# Nanobody replacements against a bacterial response regulator

The target was a bacterial response regulator: MAHILVIDDEPLVRELLKALLESAGHQVTVAADGDAGIAEYRRRPADLVLTDLIMPGKEGIETIRELVQGYPGIKIIAISGGGRLDPHGYLGLAHKLGAARTLAKPFERRELLDTVAELLAE

The starting nanobody, numbered sequentially like the target, was: QVQLAESGGGLVQPGGSLRLSCSASGGTFIDYVFGWYRQAPGKQRELVASILDGVEVRTNYADSVKGRFTISRDNVEKRVYLEMNNLKPEDTAVYYCNALNLRGSYWGQGTQVTVSS

Predicted complex (target, then binder):
């Protein structure tokens, strides 16, 4: 059981991810954008952060940068926001900024849950 | 991929009731989380209600509609419903059905709900 923070600007995506992660026995906190996610992490640090990269306002790349600067050792999974973006550019930038894992949409439920479990076990 | 069509909107007096229906075709109905969103003129689109069918059915509602609106789904008929009771002028908006899974997000064309004296 771990505490996971989910950052995504789409309300139904937040509810889907929350339900999936809770069904695996995790405690989930949600945030609608990068600024809210950073504030929530500061208030209650999570064991893992799951963030979408493509968001209006503070984008996921900026969110990752700030979290890694403020919290060395933070565990972050970055999710790609769309199938039309360059996956290599997205993966390379998220990794360079400190994301421990990346997930490109579309992905399966099992892939998400396995990636979370692997990162938590480190 | 799923296609969605909303129906049941219309003009209603304050205090009245409406039932919106969203039919889903294509795709695998049970794989989706469904939501009803609304957008009033000059406002951002907002999630009104959501329903996820897993081991247990999970529903969520916006605070502005709790106790008045009820979302439900019928997996046999492949429909999602929004029962709207005690309607207020503030509920006037275009209502959209949304289906979401890990592979994508799909929207209907919307149905107008107008609450006017």
């Amino acid at each position: 059981m771990a505490h996971i923070l989910v950052i995504d600007d789409e309300p139904l995506v937040r509810e889907l991810l929350k339900a999936l992660l809770e069904s695996a026995g995790h405690q989930v906190t949600v945030a609608a954008d990068g600024d809210a996610g950073i504030a929530e992490y500061r208030r209650r640090p999570a064991d893992l952060v799951l963030t979408d990269l493509i968001m209006p306002g503070k984008e996921g790349i900026e969110t990752i940068r700030e979290l890694v600067q403020g919290y060395p050792g933070i565990k972050i999974i970055a999710i790609s926001g769309g199938g039309r973006l360059d996956p290599h550019g997205y993966l390379g930038l998220a990794h360079k900024l400190g994301a421990a894992r990346t997930l490109a949409k579309p992905f399966e439920r099992r892939e998400l849950l396995d990636t979370v479990a692997e990162l938590l076990a480190e | 991929q799923v296609q969605l069509a909303e129906s049941g909107g219309g003009l209603v007096q304050p205090g009245g009731s409406l039932r919106l229906s969203c039919s889903a075709s294509g795709g695998t109905f049970i794989d989706y989380v469904f939501g009803w969103y609304r957008q009033a003129p000059g406002k951002q689109r907002e999630l009104v209600a959501s329903i996820l069918d897993g081991v247990e059915v999970r529903t969520n509602y916006a605070d502005s509609v709790k106790g008045r609106f009820t979302i439900s789904r019928d997996n046999v008929e492949k429909r999602v419903y929004l029962e709207m009771n005690n309607l207020k002028p503030e509920d006037t908006a275009v209502y959209y059905c949304n289906a979401l899974n890990l592979r994508g997000s799909y929207w209907g064309q919307g149905t107008q709900v107008t609450v006017s004296s």

All structures and binding changes here were computed by a predictive model, not measured.

## CDR3 and the surrounding loop contacts

The first mutant, with tyrosine in place of Leu102 in the nanobody's CDR3, was predicted to be strongly deleterious. The leucine had nestled among target residues Leu16, Leu20, Phe107 and Arg109, whereas the mutant could not be placed reliably on the target. A longer, rigid ring with a hydroxyl probably did not fit this largely nonpolar hollow. The starting design remained the incumbent.

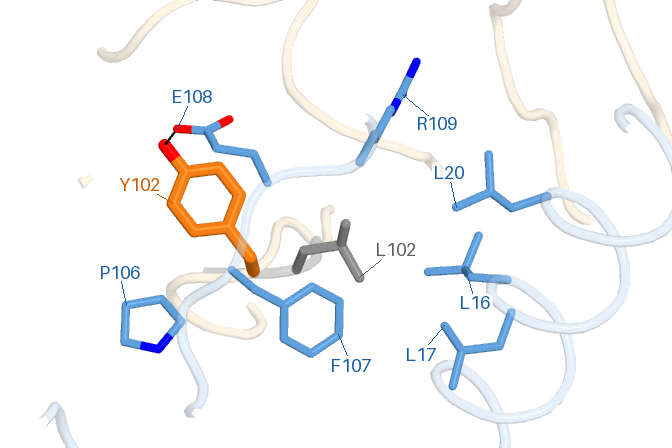
Tyrosine (orange) in place of the binder's Leu102 (gray), with target residues including Leu16, Leu20, Phe107 and Arg109 in blue. Dashes in these pictures mark polar contacts in a single prediction; the description keeps to bonds found in a majority of the models.

Histidine in place of Arg58 in CDR2, together with tyrosine in place of Asn98 in CDR3, was expected to reduce affinity greatly. Arg58 had rested against target Ala19 and formed a salt bridge with Glu22, while Asn98 had touched target Leu12. No dependable complex emerged. Either the loss of positive charge or crowding by the tyrosine could have been responsible.

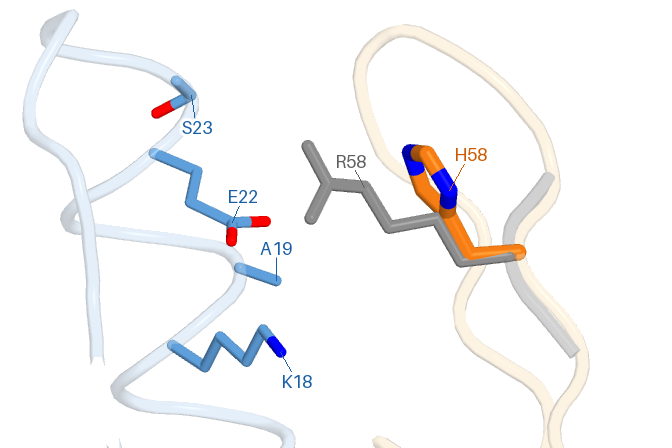
Histidine in place of Arg58, overlaid on the earlier design's pose near target Lys18, Ala19, Glu22 and Ser23.

A CDR3 mutant with tryptophan in place of Asn101 and isoleucine in place of Leu102 was predicted to be highly deleterious. Asn101 had only grazed target Leu16, while Leu102 had filled the hollow beside it. The mutant's binding geometry was uncertain, and this pair alone could not distinguish added bulk at 101 from altered shape at 102.

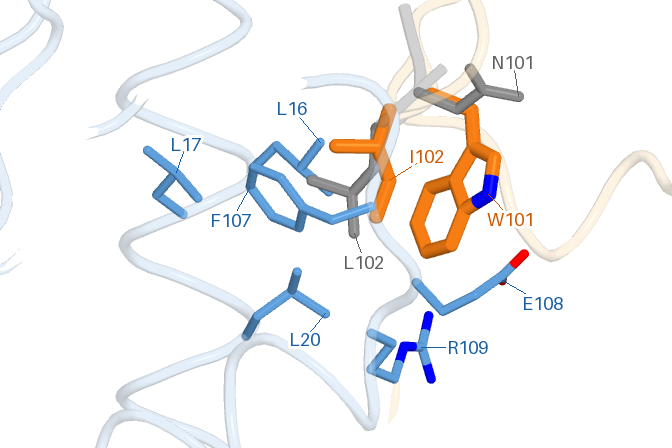
Tryptophan in place of Asn101 and isoleucine in place of Leu102, near target Leu16, Leu20, Phe107 and Arg109.

Combining isoleucine in place of Val57 in CDR2 with lysine in place of Arg103 in CDR3 was predicted to be neutral. Neither side chain at 57 made a lasting target contact. Lys103 preserved the salt bridge to target Glu108 and also leaned against Pro106, suggesting that either positive residue could serve there. The incumbent was kept.

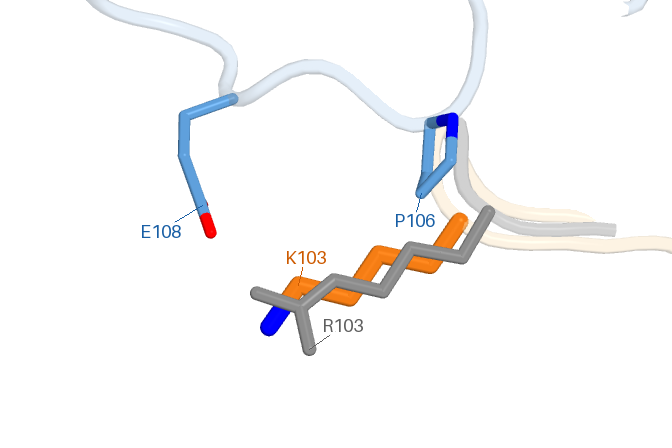
Lysine in place of Arg103, beside target Pro106 and Glu108.

With lysine in place of Leu100 and leucine in place of Asn101, both in CDR3, a large reduction in affinity was expected. Leu100 had covered target Leu12, Val13 and Leu16, and Asn101 had scarcely reached Leu16. The mutant found no well-defined position. Burying a charge against that nonpolar patch seemed the likelier cause, although neither replacement was tested alone.

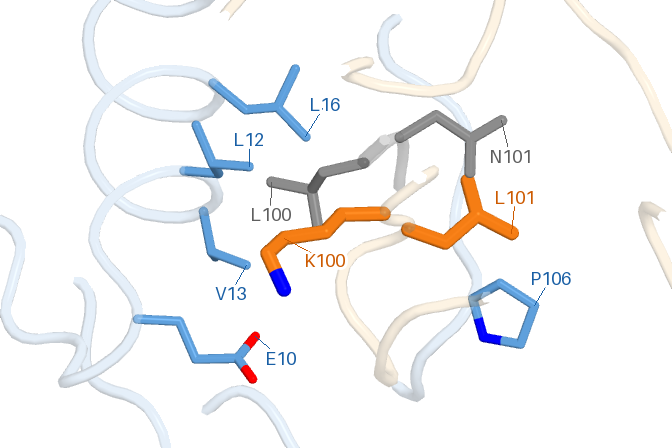
Lysine in place of Leu100 and leucine in place of Asn101, near target Leu12, Val13 and Leu16.

In CDR1, phenylalanine in place of Val33 was predicted to be deleterious. The valine had lain against target Leu12 and Leu16, and the modelled complex became unreliable after the replacement. Phenylalanine retained the nonpolar character, so its ring may simply have been too large for the space.

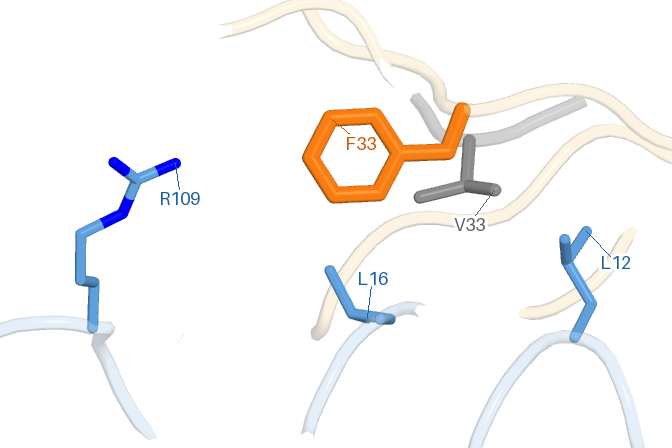
Phenylalanine in place of Val33, with target Leu12, Leu16 and Arg109.

Isoleucine in place of Leu102, this time alone, was expected to reduce affinity sharply. The leucine's fit against target Leu16, Leu20, Phe107 and Arg109 gave way to an uncertain arrangement. Because the two side chains are isomers, the result pointed to shape: isoleucine branches nearer the backbone. This replacement could also have sufficed for the earlier loss alongside Trp101.

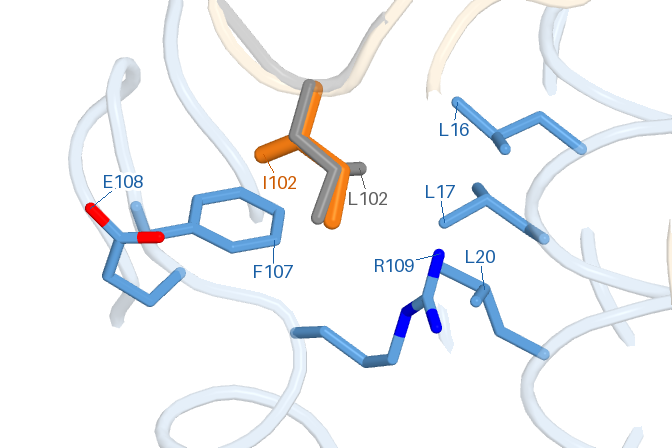
Isoleucine in place of Leu102, among target Leu16, Leu17, Leu20, Phe107, Glu108 and Arg109.

The next mutant carried glutamate in place of Arg103 and was predicted to be deleterious. The arginine had paired with target Glu108, but the mutant had no trustworthy placement. Repulsion between the glutamates was a plausible reason, consistent with the earlier tolerance of lysine.

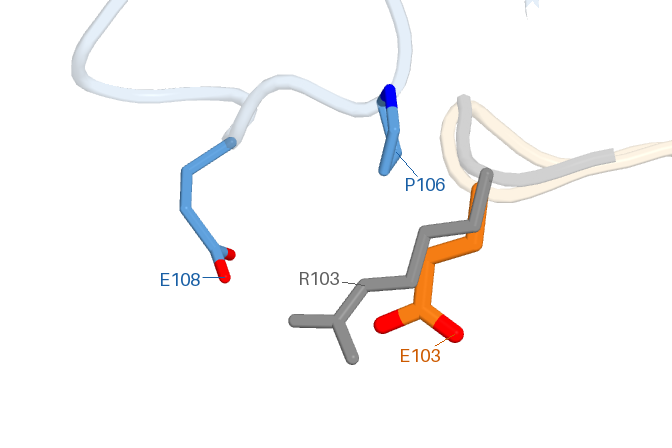
Glutamate in place of Arg103, beside target Pro106 and Glu108.

## Side chains facing target Leu16

Isoleucine in place of Val33 was predicted to be beneficial. This CDR1 residue kept its contacts with target Leu12 and Leu16 and now reached Glu15, although the binder's Leu52 eased away from target Ala19. One extra carbon apparently filled space where the phenylalanine ring had been too much. The Ile33 mutant became the incumbent.

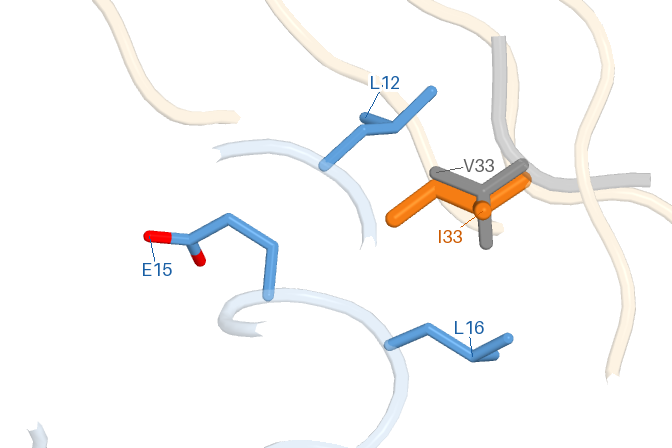
Isoleucine in place of Val33, with target Leu12, Glu15 and Leu16.

On that background, phenylalanine in place of Leu52 in CDR2 was expected to enhance affinity. Where the leucine had only brushed target Ala19, the ring lay across Leu16, Ala19 and Leu20. Alanine's small side chain probably left a shallow nonpolar surface on the helix that suited a broad, flat partner. Phe52 was carried forward with Ile33.

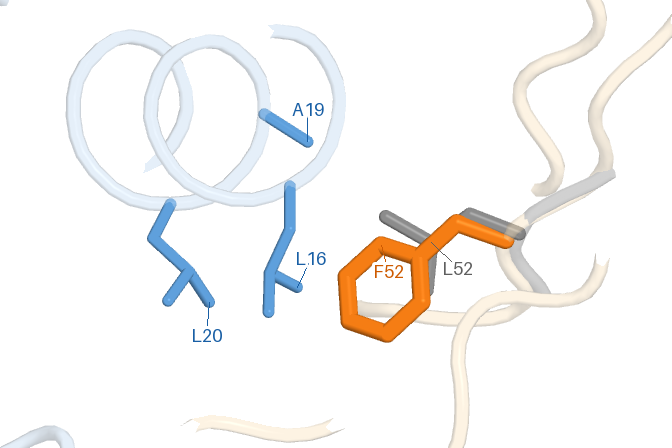
Phenylalanine in place of Leu52, with target Leu16, Ala19 and Leu20.

For aspartate in place of Leu102 in CDR3, the prediction was strongly deleterious. Asp102 formed a backbone-to-backbone hydrogen bond with target Phe107 and touched Glu108, but gave up the leucine's packing against Leu16, Leu20, Phe107 and Arg109. The binder's Arg103 also lost its contact with target Pro106 and its salt bridge to Glu108. The hydrogen bond apparently could not compensate for an unfilled hollow and a broken charge pair.

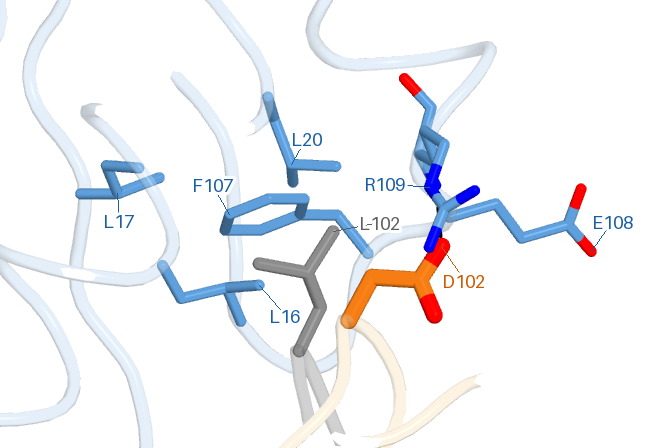
Aspartate in place of Leu102, near target Leu16, Leu20, Phe107, Glu108 and Arg109.

Glutamate in place of Phe52 was expected to reduce affinity severely. Without the ring over target Leu16, Ala19 and Leu20, the nanobody had no clear modelled position. A carboxylate is costly to remove from water, and this nonpolar surface probably offered little in return. The incumbent retained Phe52.

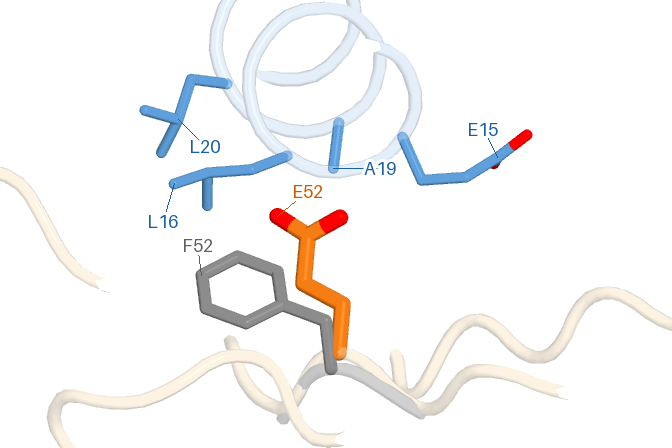
Glutamate in place of Phe52, overlaid on the earlier design's pose near target Glu15, Leu16, Ala19 and Leu20.

## Along the target helix from Leu12 to Ser23

Leucine in place of Gly54 and glycine in place of Val55, both in CDR2, were together predicted to be beneficial. Gly54 had made no consistent contact, whereas Leu54 settled against target Ala19 and Leu20. Position 55 lost only a glancing touch with target Ser23. The leucine may have extended the nonpolar coverage and the glycine may have helped the loop turn, but their contributions were not separated. Both joined the incumbent.

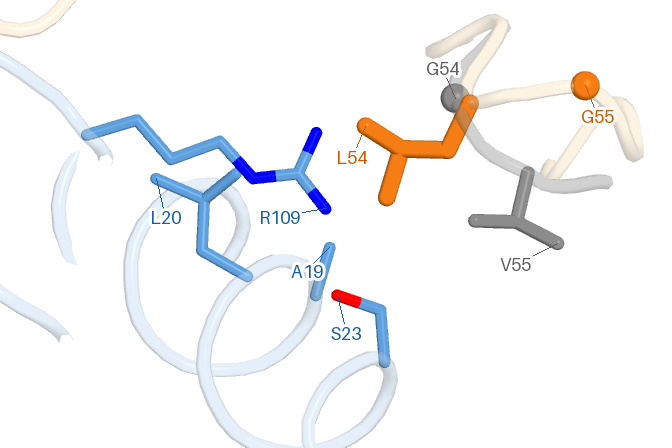
Leucine in place of Gly54 and glycine in place of Val55, with target Ala19, Leu20, Ser23 and Arg109.

Another CDR2 pair, tyrosine in place of Ser50 and phenylalanine in place of Leu54, was predicted to be highly deleterious. Tyr50 pressed against target Leu12 and Glu15, which the serine had hardly reached, and Phe54 added Leu16 to the Ala19 and Leu20 contacts. Elsewhere, framework Tyr37 lost its hydrogen bond to the backbone of target Leu12, framework Leu47 left target Pro11, and the binder's Phe52 left target Leu16. One or both rings may have pushed established contacts apart.

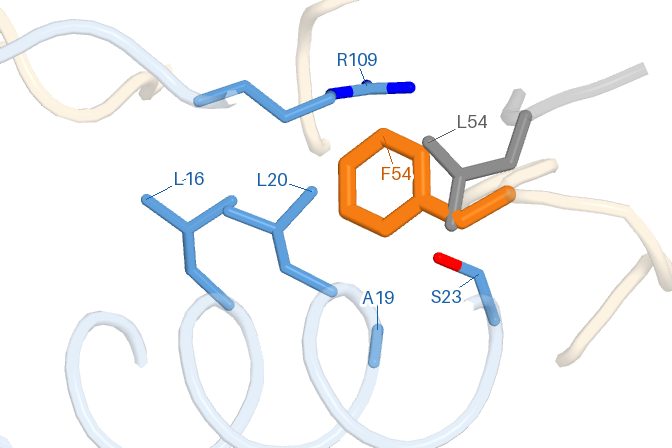
Phenylalanine in place of Leu54, with target Leu16, Ala19, Leu20, Ser23 and Arg109.

Valine in place of Ile33, a return to the starting residue, was expected to reduce affinity greatly. Val33 held on to target Leu12 but no longer reached Glu15 or Leu16. The binder's Phe52 gained target Leu12 and Glu15 while losing Leu20, its Leu47 lost target Leu12, and its Ser50 gained a hydrogen bond to target Glu15. These shifts suggested that Ile33 helped position the neighbouring ring as well as touching the target itself.

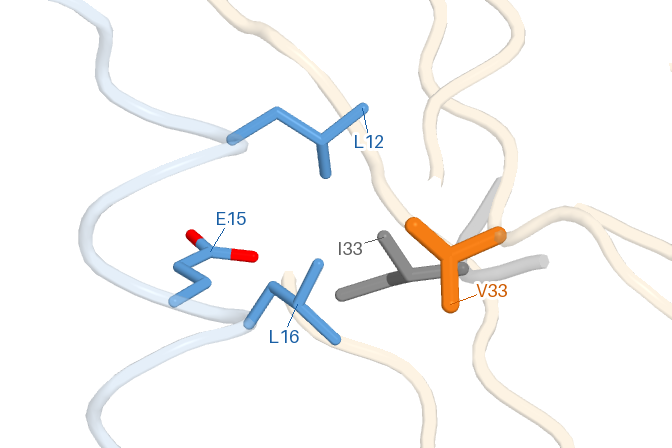
Valine in place of Ile33, with target Leu12, Glu15 and Leu16.

With isoleucine in place of Leu54, predicted affinity was essentially unchanged. The side chain kept target Leu20 and exchanged Ala19 for Ser23 and Arg109. This CDR2 position seemed to have room for a change in branching that position 102 had not tolerated. Leu54 stayed in the incumbent.

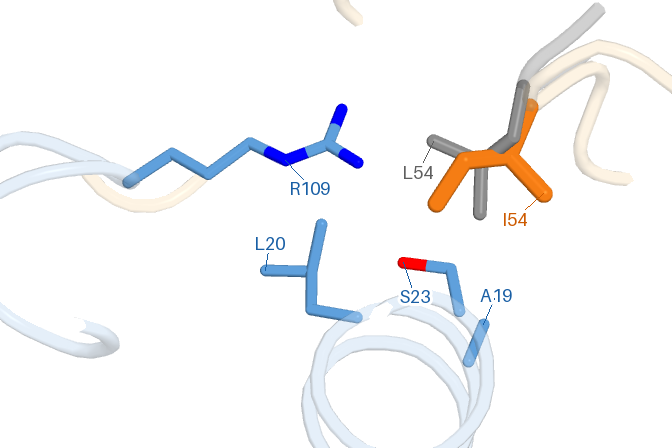
Isoleucine in place of Leu54, with target Ala19, Leu20, Ser23 and Arg109.

Lysine in place of Arg58 in CDR2, combined with serine in place of Leu100 in CDR3, was predicted to be strongly deleterious. Lys58 maintained the salt bridge to target Glu22 but lost Ala19. Ser100 still touched target Leu12 but fell short of Val13 and Leu16. Lost nonpolar contact was a likely explanation, though it could not be assigned to either replacement alone.

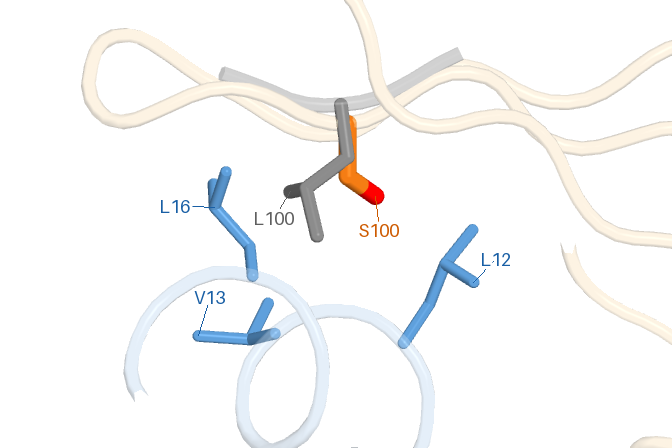
Serine in place of Leu100, with target Leu12, Val13 and Leu16.

## The whole interface

The best design carried isoleucine in place of Val33, phenylalanine in place of Leu52, leucine in place of Gly54 and glycine in place of Val55. Together these were expected to enhance affinity greatly over the start, and the interface was modelled with moderate confidence.

Its sequence was: QVQLAESGGGLVQPGGSLRLSCSASGGTFIDYIFGWYRQAPGKQRELVASIFDLGEVRTNYADSVKGRFTISRDNVEKRVYLEMNNLKPEDTAVYYCNALNLRGSYWGQGTQVTVSS

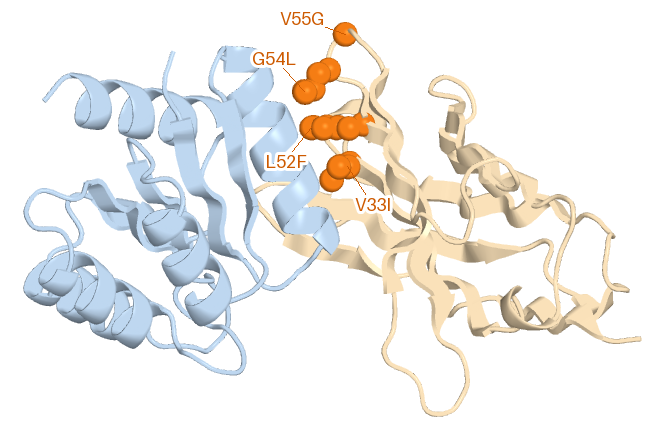
The whole final complex, with the target pale blue, the binder pale orange and side chains that differ from the start as orange spheres.

The predictions favored closely fitted nonpolar side chains over the target's Leu12, Val13, Leu16, Ala19 and Leu20. On the binder, that meant isoleucine at 33, phenylalanine at 52, leucine or isoleucine at 54 alongside Gly55, and leucine at 102, where every alternative tried was predicted to be strongly deleterious. Leu100 also appeared worth keeping, although it was only replaced in double mutants.

Around that core, the predictions favored a positive residue at 103 facing target Glu108, and were consistent with keeping Arg58 opposite target Glu22. The binder's Tyr37, Leu47, Asn60 and Asn98 supplied further modelled contacts but were not varied individually. The predictions disfavored acidic residues at 52, 102 and 103, and aromatic rings at 33 and 102. Added bulk was favored where it extended coverage of the helix while leaving the surrounding contacts largely in place.